The target is a DNA-binding MarR family transcriptional regulator from Actinomycetes: MPIEEWPTMTTEPTPRADTAPDDRAAPAPEDLLEPLALVVRGHHDDLTAVAARHGLSTSQARALIALTEPMPMSALAAHLVCDASNATGLIGRMEARGLVVRTPAPGDRRSKVASRTPEGTALAHTIRAEMRAVHGALEALTPEERTALLPLLERLGQLLYA

The starting design is a 76-residue minibinder: SFEFDEGTYLELLFMIDIALFTVEKAKENGHKNKKEIKKLMKKFYKAIKKFVKTKTEKSFKEIKKIFRKIIKLARQ

A model of the two together, with the target as the first chain:
Amino acid sequence: MPIEEWPTMTTEPTPRADTAPDDRAAPAPEDLLEPLALVVRGHHDDLTAVAARHGLSTSQARALIALTEPMPMSALAAHLVCDASNATGLIGRMEARGLVVRTPAPGDRRSKVASRTPEGTALAHTIRAEMRAVHGALEALTPEERTALLPLLERLGQLLYA
Amino acid sequence: SFEFDEGTYLELLFMIDIALFTVEKAKENGHKNKKEIKKLMKKFYKAIKKFVKTKTEKSFKEIKKIFRKIIKLARQ
Repeated sequence: MPIEEWPTMTTEPTPRADTAPDDRAAPAPEDLLEPLALVVRGHHDDLTAVAARHGLSTSQARALIALTEPMPMSALAAHLVCDASNATGLIGRMEARGLVVRTPAPGDRRSKVASRTPEGTALAHTIRAEMRAVHGALEALTPEERTALLPLLERLGQLLYA
Repeated sequence: SFEFDEGTYLELLFMIDIALFTVEKAKENGHKNKKEIKKLMKKFYKAIKKFVKTKTEKSFKEIKKIFRKIIKLARQ
């Protein structure tokens, strides 16, 4: 059976349903998901690339950055979204490189606390300074674009986490 | 059933990064709720530890609940 809209559907693009003055003229919410995902993925990819230049896995770099103050190993495992054995192995390798140390927790000698060495602190600062991909993209926006973008991002965050 | 896939992992990493930034900013600025925010950060990590062990939707929802409390207090 022929399709009732045959004369318009085979040779021309479907006319936009954007003649209405309301939200039907705007991008659908789904149209925004891919651009949002690309920005989030770009930040993660940036960290991965920077960490690799310094001989670290992404998780090792995340651990190093997080250790602005000493952290219990259980909190660090949670921060890395991994189990205790994975965190212990990862930190052990960083300890072998002189980037972190593990010491007994005050008041609980069986618990370990991880902290950065001076070399680990310097490397964490270097990694943060080199993570400029998203910042560089934001700098490339015009001042007018950043002005328009800020309240929209704030509103979206409020809607997600109200 | 709930799955702990790459999307869930990335969402969790994003919440962790925002929460840590929020705690650091609250401490740096002398925020009136900084002590309670720090206490919630400890609960946040405990909830994540539980989620990593159990991998259930219930435990993931608890992480989100605590995250929302942190953000709400930081905005006061």

The site centres on target A78, H79 and V81, which meet binder helices 1 and 2. Target R41, R62 and E69 form salt bridges with helix 1, while helix 3 rests against target Q158 and Y161. All structures and outcomes here are computed predictions, and no binding has been measured. Each mutant is compared with its parent sequence, the best design so far, and its replacements carry forward only where stated.

F4L/L12M/K49Q/F67S ranks far worse than the starting design. In the parent sequence, L12 lies against target V81 and F67 against target Y161, while F4 and K49 only graze the target. The mutant cannot be placed reliably. Losing the aromatic contact at 67 may contribute, but no replacement is isolated.

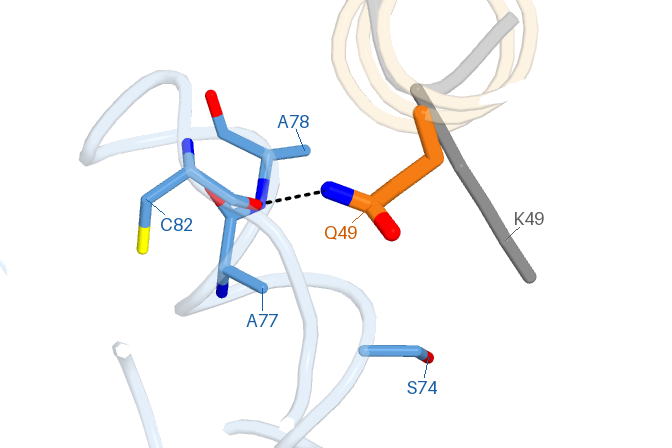
K49Q near target S74, A78 and C82, with the old side chain gray, the new one orange and target residues blue. These views use one predicted model apiece and draw its polar contacts as dashes; some don't hold up in repeat predictions, and the text doesn't count them.

With Y9P/Y45V, the modelled interface deteriorates sharply. Binder Y9 touches target V81, and binder Y45 spans target M71, A75, A78 and H79, hydrogen bonding to the histidine. No dependable pose remains. Proline could disrupt helix 1, and valine has neither the reach nor the hydroxyl of tyrosine.

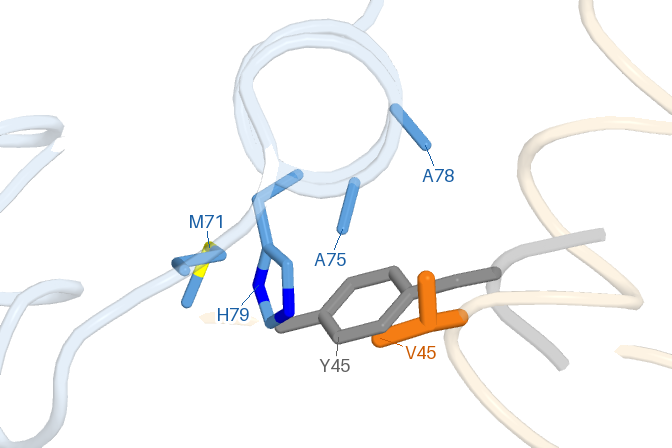
Y45V beside target M71, A75, A78 and H79.

I48M alone ranks far worse. The isoleucine in helix 2 sits on target A78, and with methionine the binder's position becomes uncertain. Both are hydrophobic, which suggests that a longer, more flexible chain fits this spot poorly.

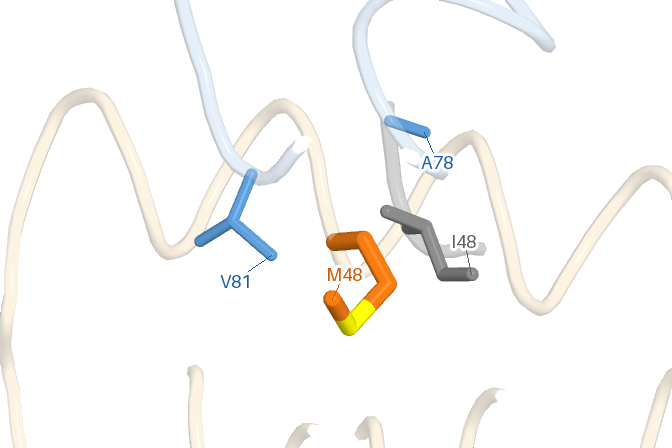
I48M beside target A78 and V81.

L12I also causes a large deterioration of the modelled interface. Leucine meets target V81, whereas its isomer yields no trustworthy complex. Branching next to the backbone may spoil that fit or make helix 1 less stable.

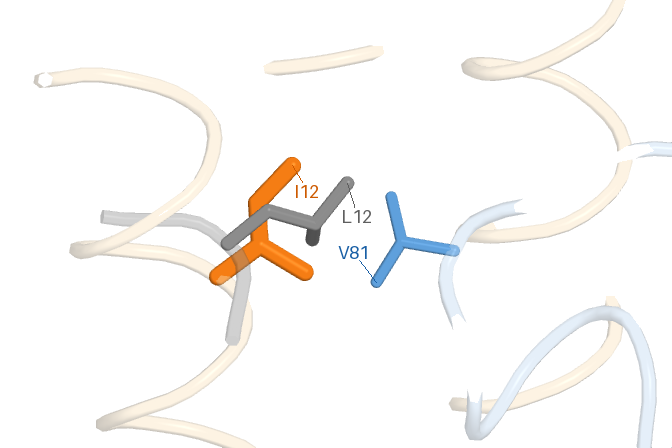
L12I beside target V81.

The Y45T/K49F mutant ranks far worse. It removes the ring that covers target H79 and puts phenylalanine where lysine brushes target S74 and A78. The docking is again unresolved. Loss of the tyrosine is a plausible cause, though K49F may share the blame.

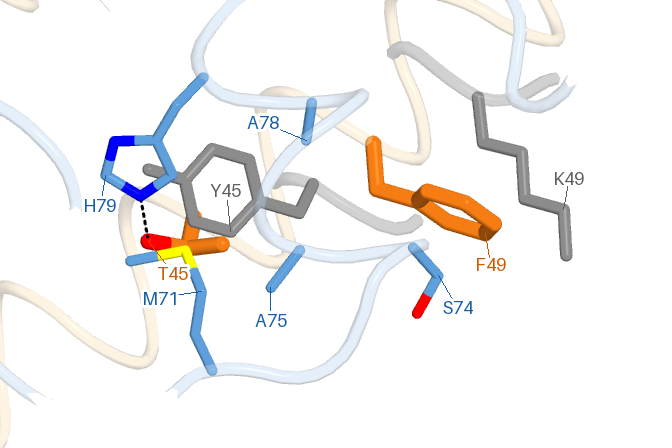
Y45T/K49F near target M71, S74, A78 and H79.

E24Q/K49R improves the modelled interface and becomes the parent sequence. On helix 1, a marginal contact with target T68 turns into a hydrogen bond from the glutamine. On helix 2, the longer arginine settles against target S74 and A78 and hydrogen bonds to the serine's backbone. Either gain could matter, and the improvement comes despite binder Y45 losing touch with target M71.

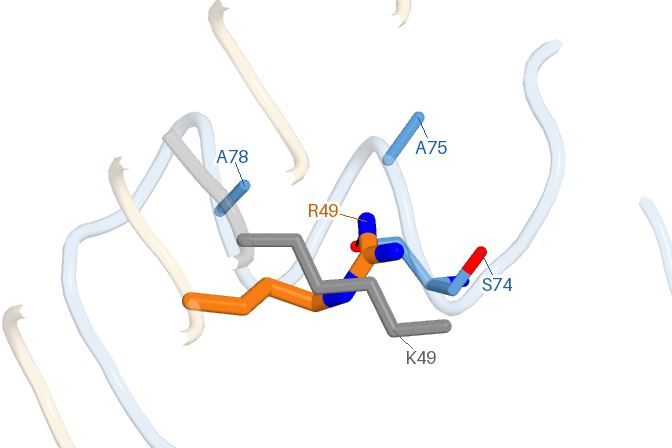
K49R beside target S74, A75 and A78.

Y9H/L10I/Q24E/K27E ranks far worse. Binder H9 keeps target V81 but not M1, and binder I10 loses target H44. Position 24 trades its hydrogen bond for a salt bridge to target R128. Reversing the charge at 27 removes the salt bridge to target E69, probably a costly change opposite an acid.

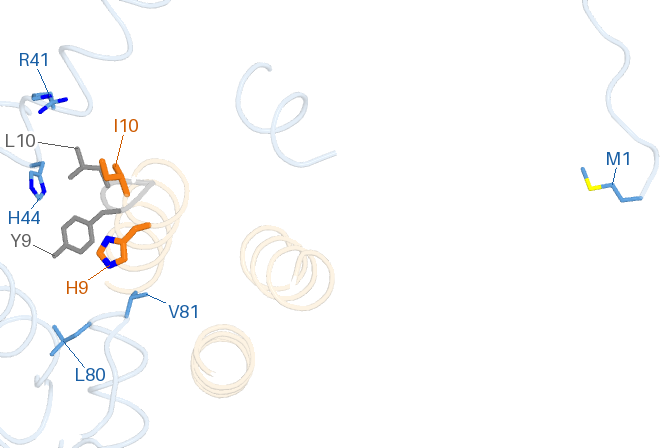
Y9H/L10I near target M1, H44 and V81.

I16A ranks better and is carried forward. Alanine still touches target H79, and its helix 1 neighbours gain contacts: D17 hydrogen bonds to that histidine, while L13 reaches target V81 and makes a backbone hydrogen bond to target R62. The smaller side chain seems to let the helix seat more closely.

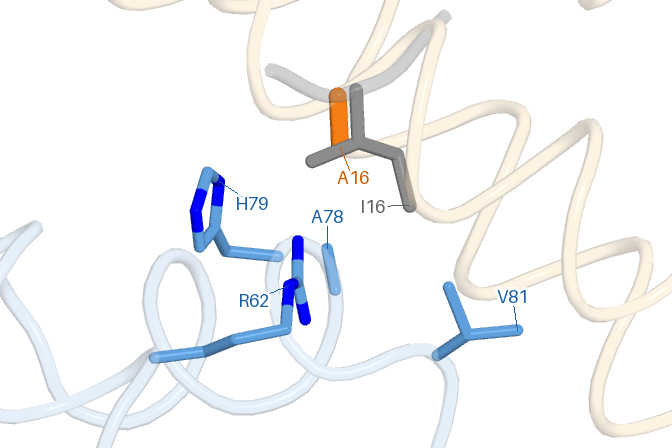
I16A near target R62, H79 and V81.

The modelled interface deteriorates with A16T/Q24E/E36K/F44L. Threonine adds hydrogen bonds to target R62 and the H79 backbone, but position 24 switches from target T68 to R128, and binder I48 leaves target V81. Positions 36 and 44 have no lasting target contact before or after. The added polar contacts apparently fail to offset the other changes.

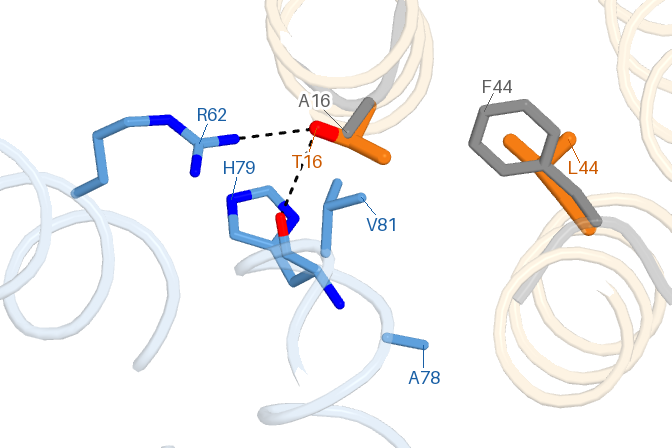
A16T/F44L with target R62, A78 and H79.

G7Y/Y9K/Q24E/K72R ranks about the same, so the parent sequence stays. Lysine at 9 preserves the contact with target V81, presumably through its aliphatic stem, and glutamate at 24 here retains the hydrogen bond to target T68. Position 7 remains off the interface, and R72 only skims target Y161 and A162.

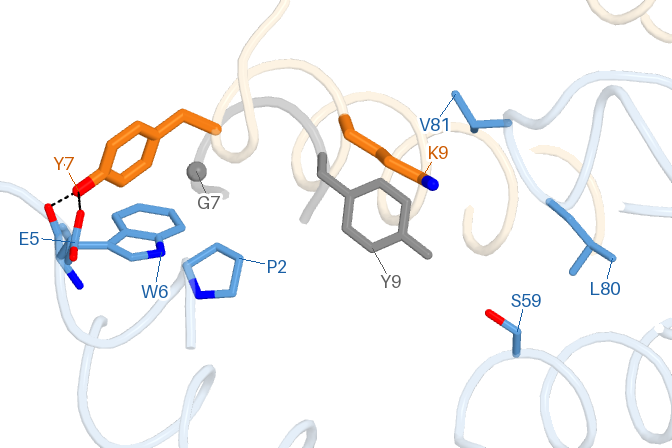
Y9K/G7Y with target W6, L80 and V81.

L20V/R68I ranks worse. Position 20 still meets target A66 and H79, and position 68 target Y161, but the binder shifts. Its Q24 moves from target T68 to R128, and its I48 and V52 both leave target V81. A new salt bridge from binder K38 to target E69 does not appear to compensate.

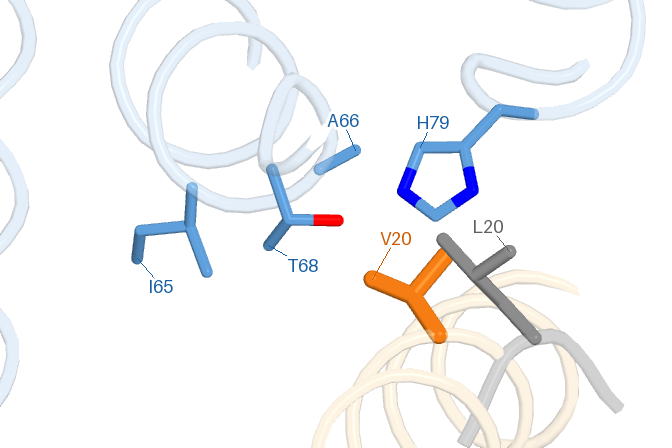
L20V near target A66, T68 and H79.

Under Y9V/L13D/V52F/R75V, the modelled interface deteriorates severely. Aspartate at 13 gains a salt bridge to target R62 but gives up target V81, which position 9 still touches. Binder F52 loses target D83, and V75 loses the arginine's hold on target G157 and Q158. These scattered losses may outweigh the new charge pair.

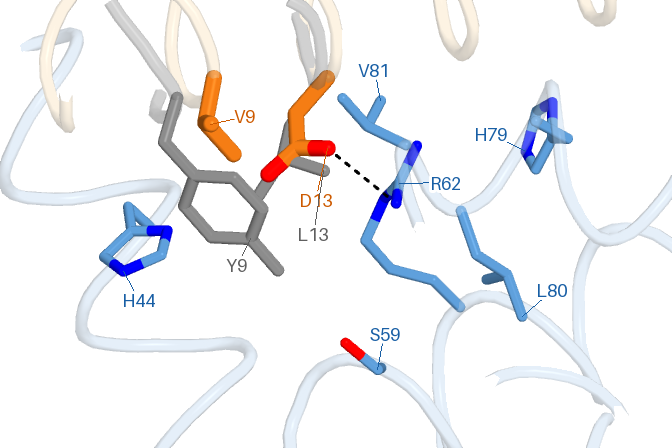
L13D/Y9V near target R62, L80 and V81.

I48T/R49K/R68T/R75Y ranks worse. Threonine at 48 keeps target A78 but loses V81, and lysine at 49 hardly reaches target S74 and A78. On helix 3, T68 stays on target Y161, while Y75 keeps target Q158 but loses the hydrogen bond to the target G157 backbone. Thinner contact along both helices is a likely explanation.

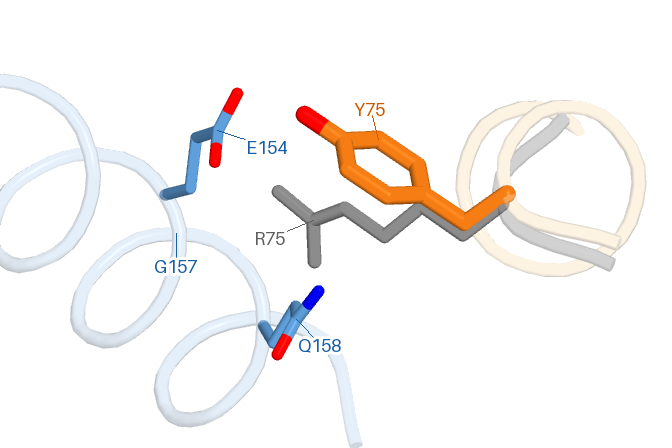
R75Y beside target E154, G157 and Q158.

The E6S/Y9N/D17Y/I48R mutant ranks far worse, with no credible docked structure. In the parent sequence, E6 has no stable partner, Y9 touches target V81, and D17 links target R62 and H79. Tyrosine cannot supply the aspartate's charge, and arginine at 48 brings bulk and charge to nonpolar target A78 and V81. Either could be damaging.

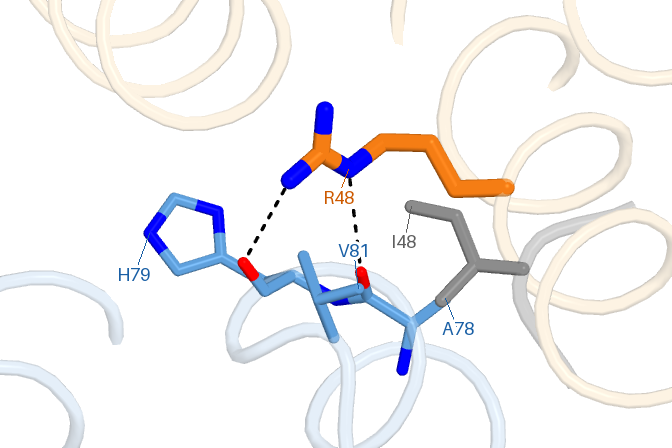
I48R near target A78, H79 and V81.

V52L leaves the modelled interface essentially level and is not kept. Leucine holds target V81 and C82 but loses D83, and binder I48 slips off target V81. Neither lost contact therefore seems enough to explain the earlier setbacks.

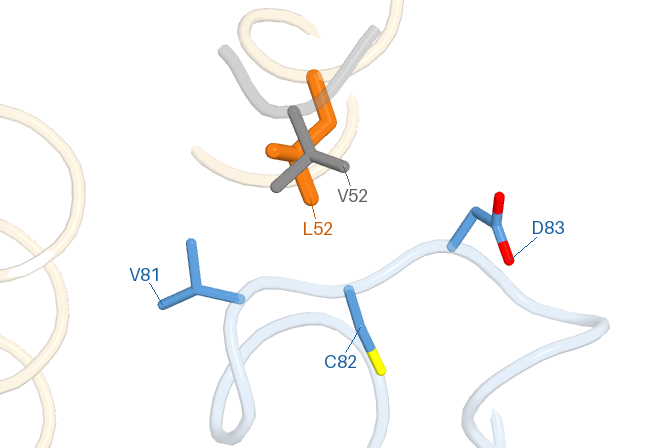
V52L beside target V81, C82 and D83.

L10Q/L13D/Y45R/V52F ranks far worse. It replaces the leucines facing target H44 and V81 with polar residues, exchanges the ring on target H79 for a charged chain, and adds bulk beside target C82. The resulting pose is too uncertain for contacts to separate these effects.

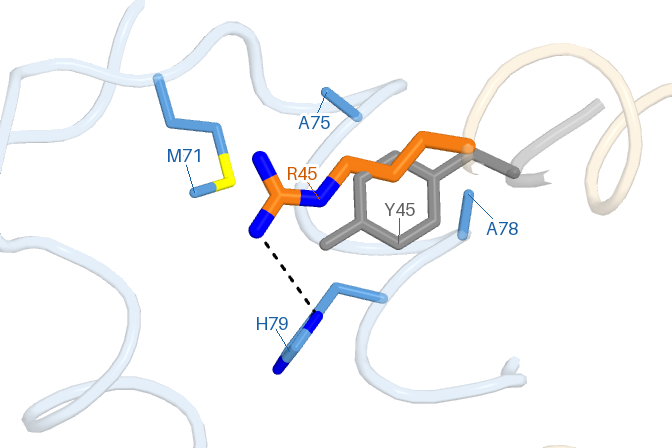
Y45R beside target M71, A75, A78 and H79.

With Y9K/L13Q/F14Y/I48V, the modelled interface improves, giving a new parent sequence. Glutamine at 13 keeps leucine's contacts with target R62 and V81 and adds a hydrogen bond to the target L80 backbone. Binder K9 stays on target V81, V48 retains only target A78, and Y14 eases away from target V40. Binder R68 also gains a hydrogen bond to the target Y161 backbone. Glutamine is an appealing explanation, but it is not tested alone.

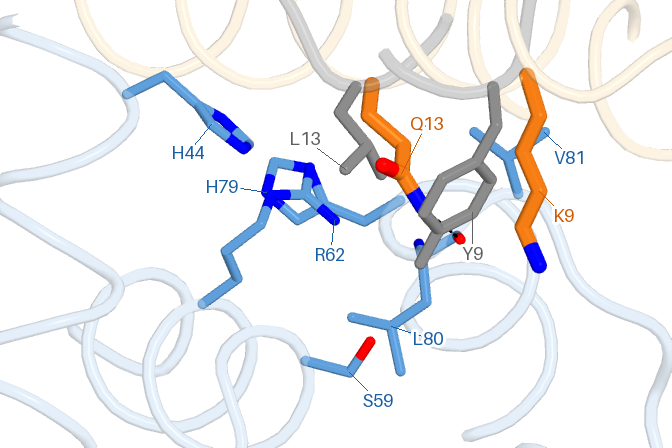
L13Q/Y9K near target R62, L80 and V81.

Q13D/K27A/Y45K/V52L ranks worse. Aspartate again pairs with target R62, at the expense of its position's contacts with target L80 and V81. Binder A27 cannot bridge to target E69, K45 loses target M71 and H79, and L52 loses target D83. Binder K9 also comes close to the like charge of target R62, so several penalties may combine.

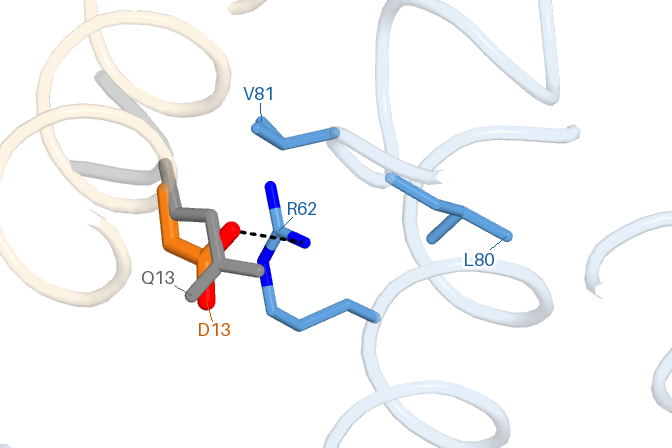
Q13D beside target R62, L80 and V81.

The best design carries Y9K/L13Q/F14Y/I16A/E24Q/I48V/K49R, ranks far better than the start, and has a confidently predicted interface: SFEFDEGTKLELQYMADIALFTVQKAKENGHKNKKEIKKLMKKFYKAVRKFVKTKTEKSFKEIKKIFRKIIKLARQ

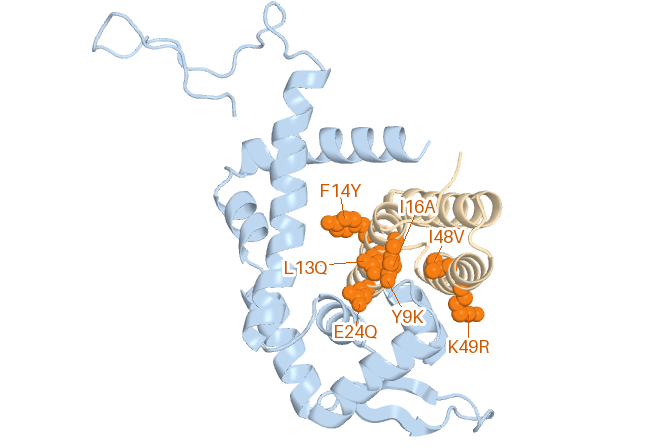
The final complex, with the target pale blue, the binder pale orange and side chains that differ from the start as orange spheres.

The predictions favor a close fit around target A78, H79 and V81. Single replacements give the firmest guidance: leucine over isoleucine at binder position 12, alanine over isoleucine at 16, and isoleucine over methionine at 48, where the best design has the similarly branched valine. Position 52 accepts valine or leucine. Combined replacements suggest keeping tyrosine at 45 and leucine at 20, both on target H79.

Around that core, the favored binder residues are polar: Q13 for the target L80 backbone, D17 for target R62 and H79, Q24 for target T68, K27 for target E69, and R49 for target S74. On helix 3, F67 and R68 cover target Y161, and R75 pairs with target E154. The predictions argue against long or charged chains at 48, removing the ring at 45 or the positive charge at 27, and aspartate at 13 despite its salt bridge, although most of that evidence comes from mutants with several replacements.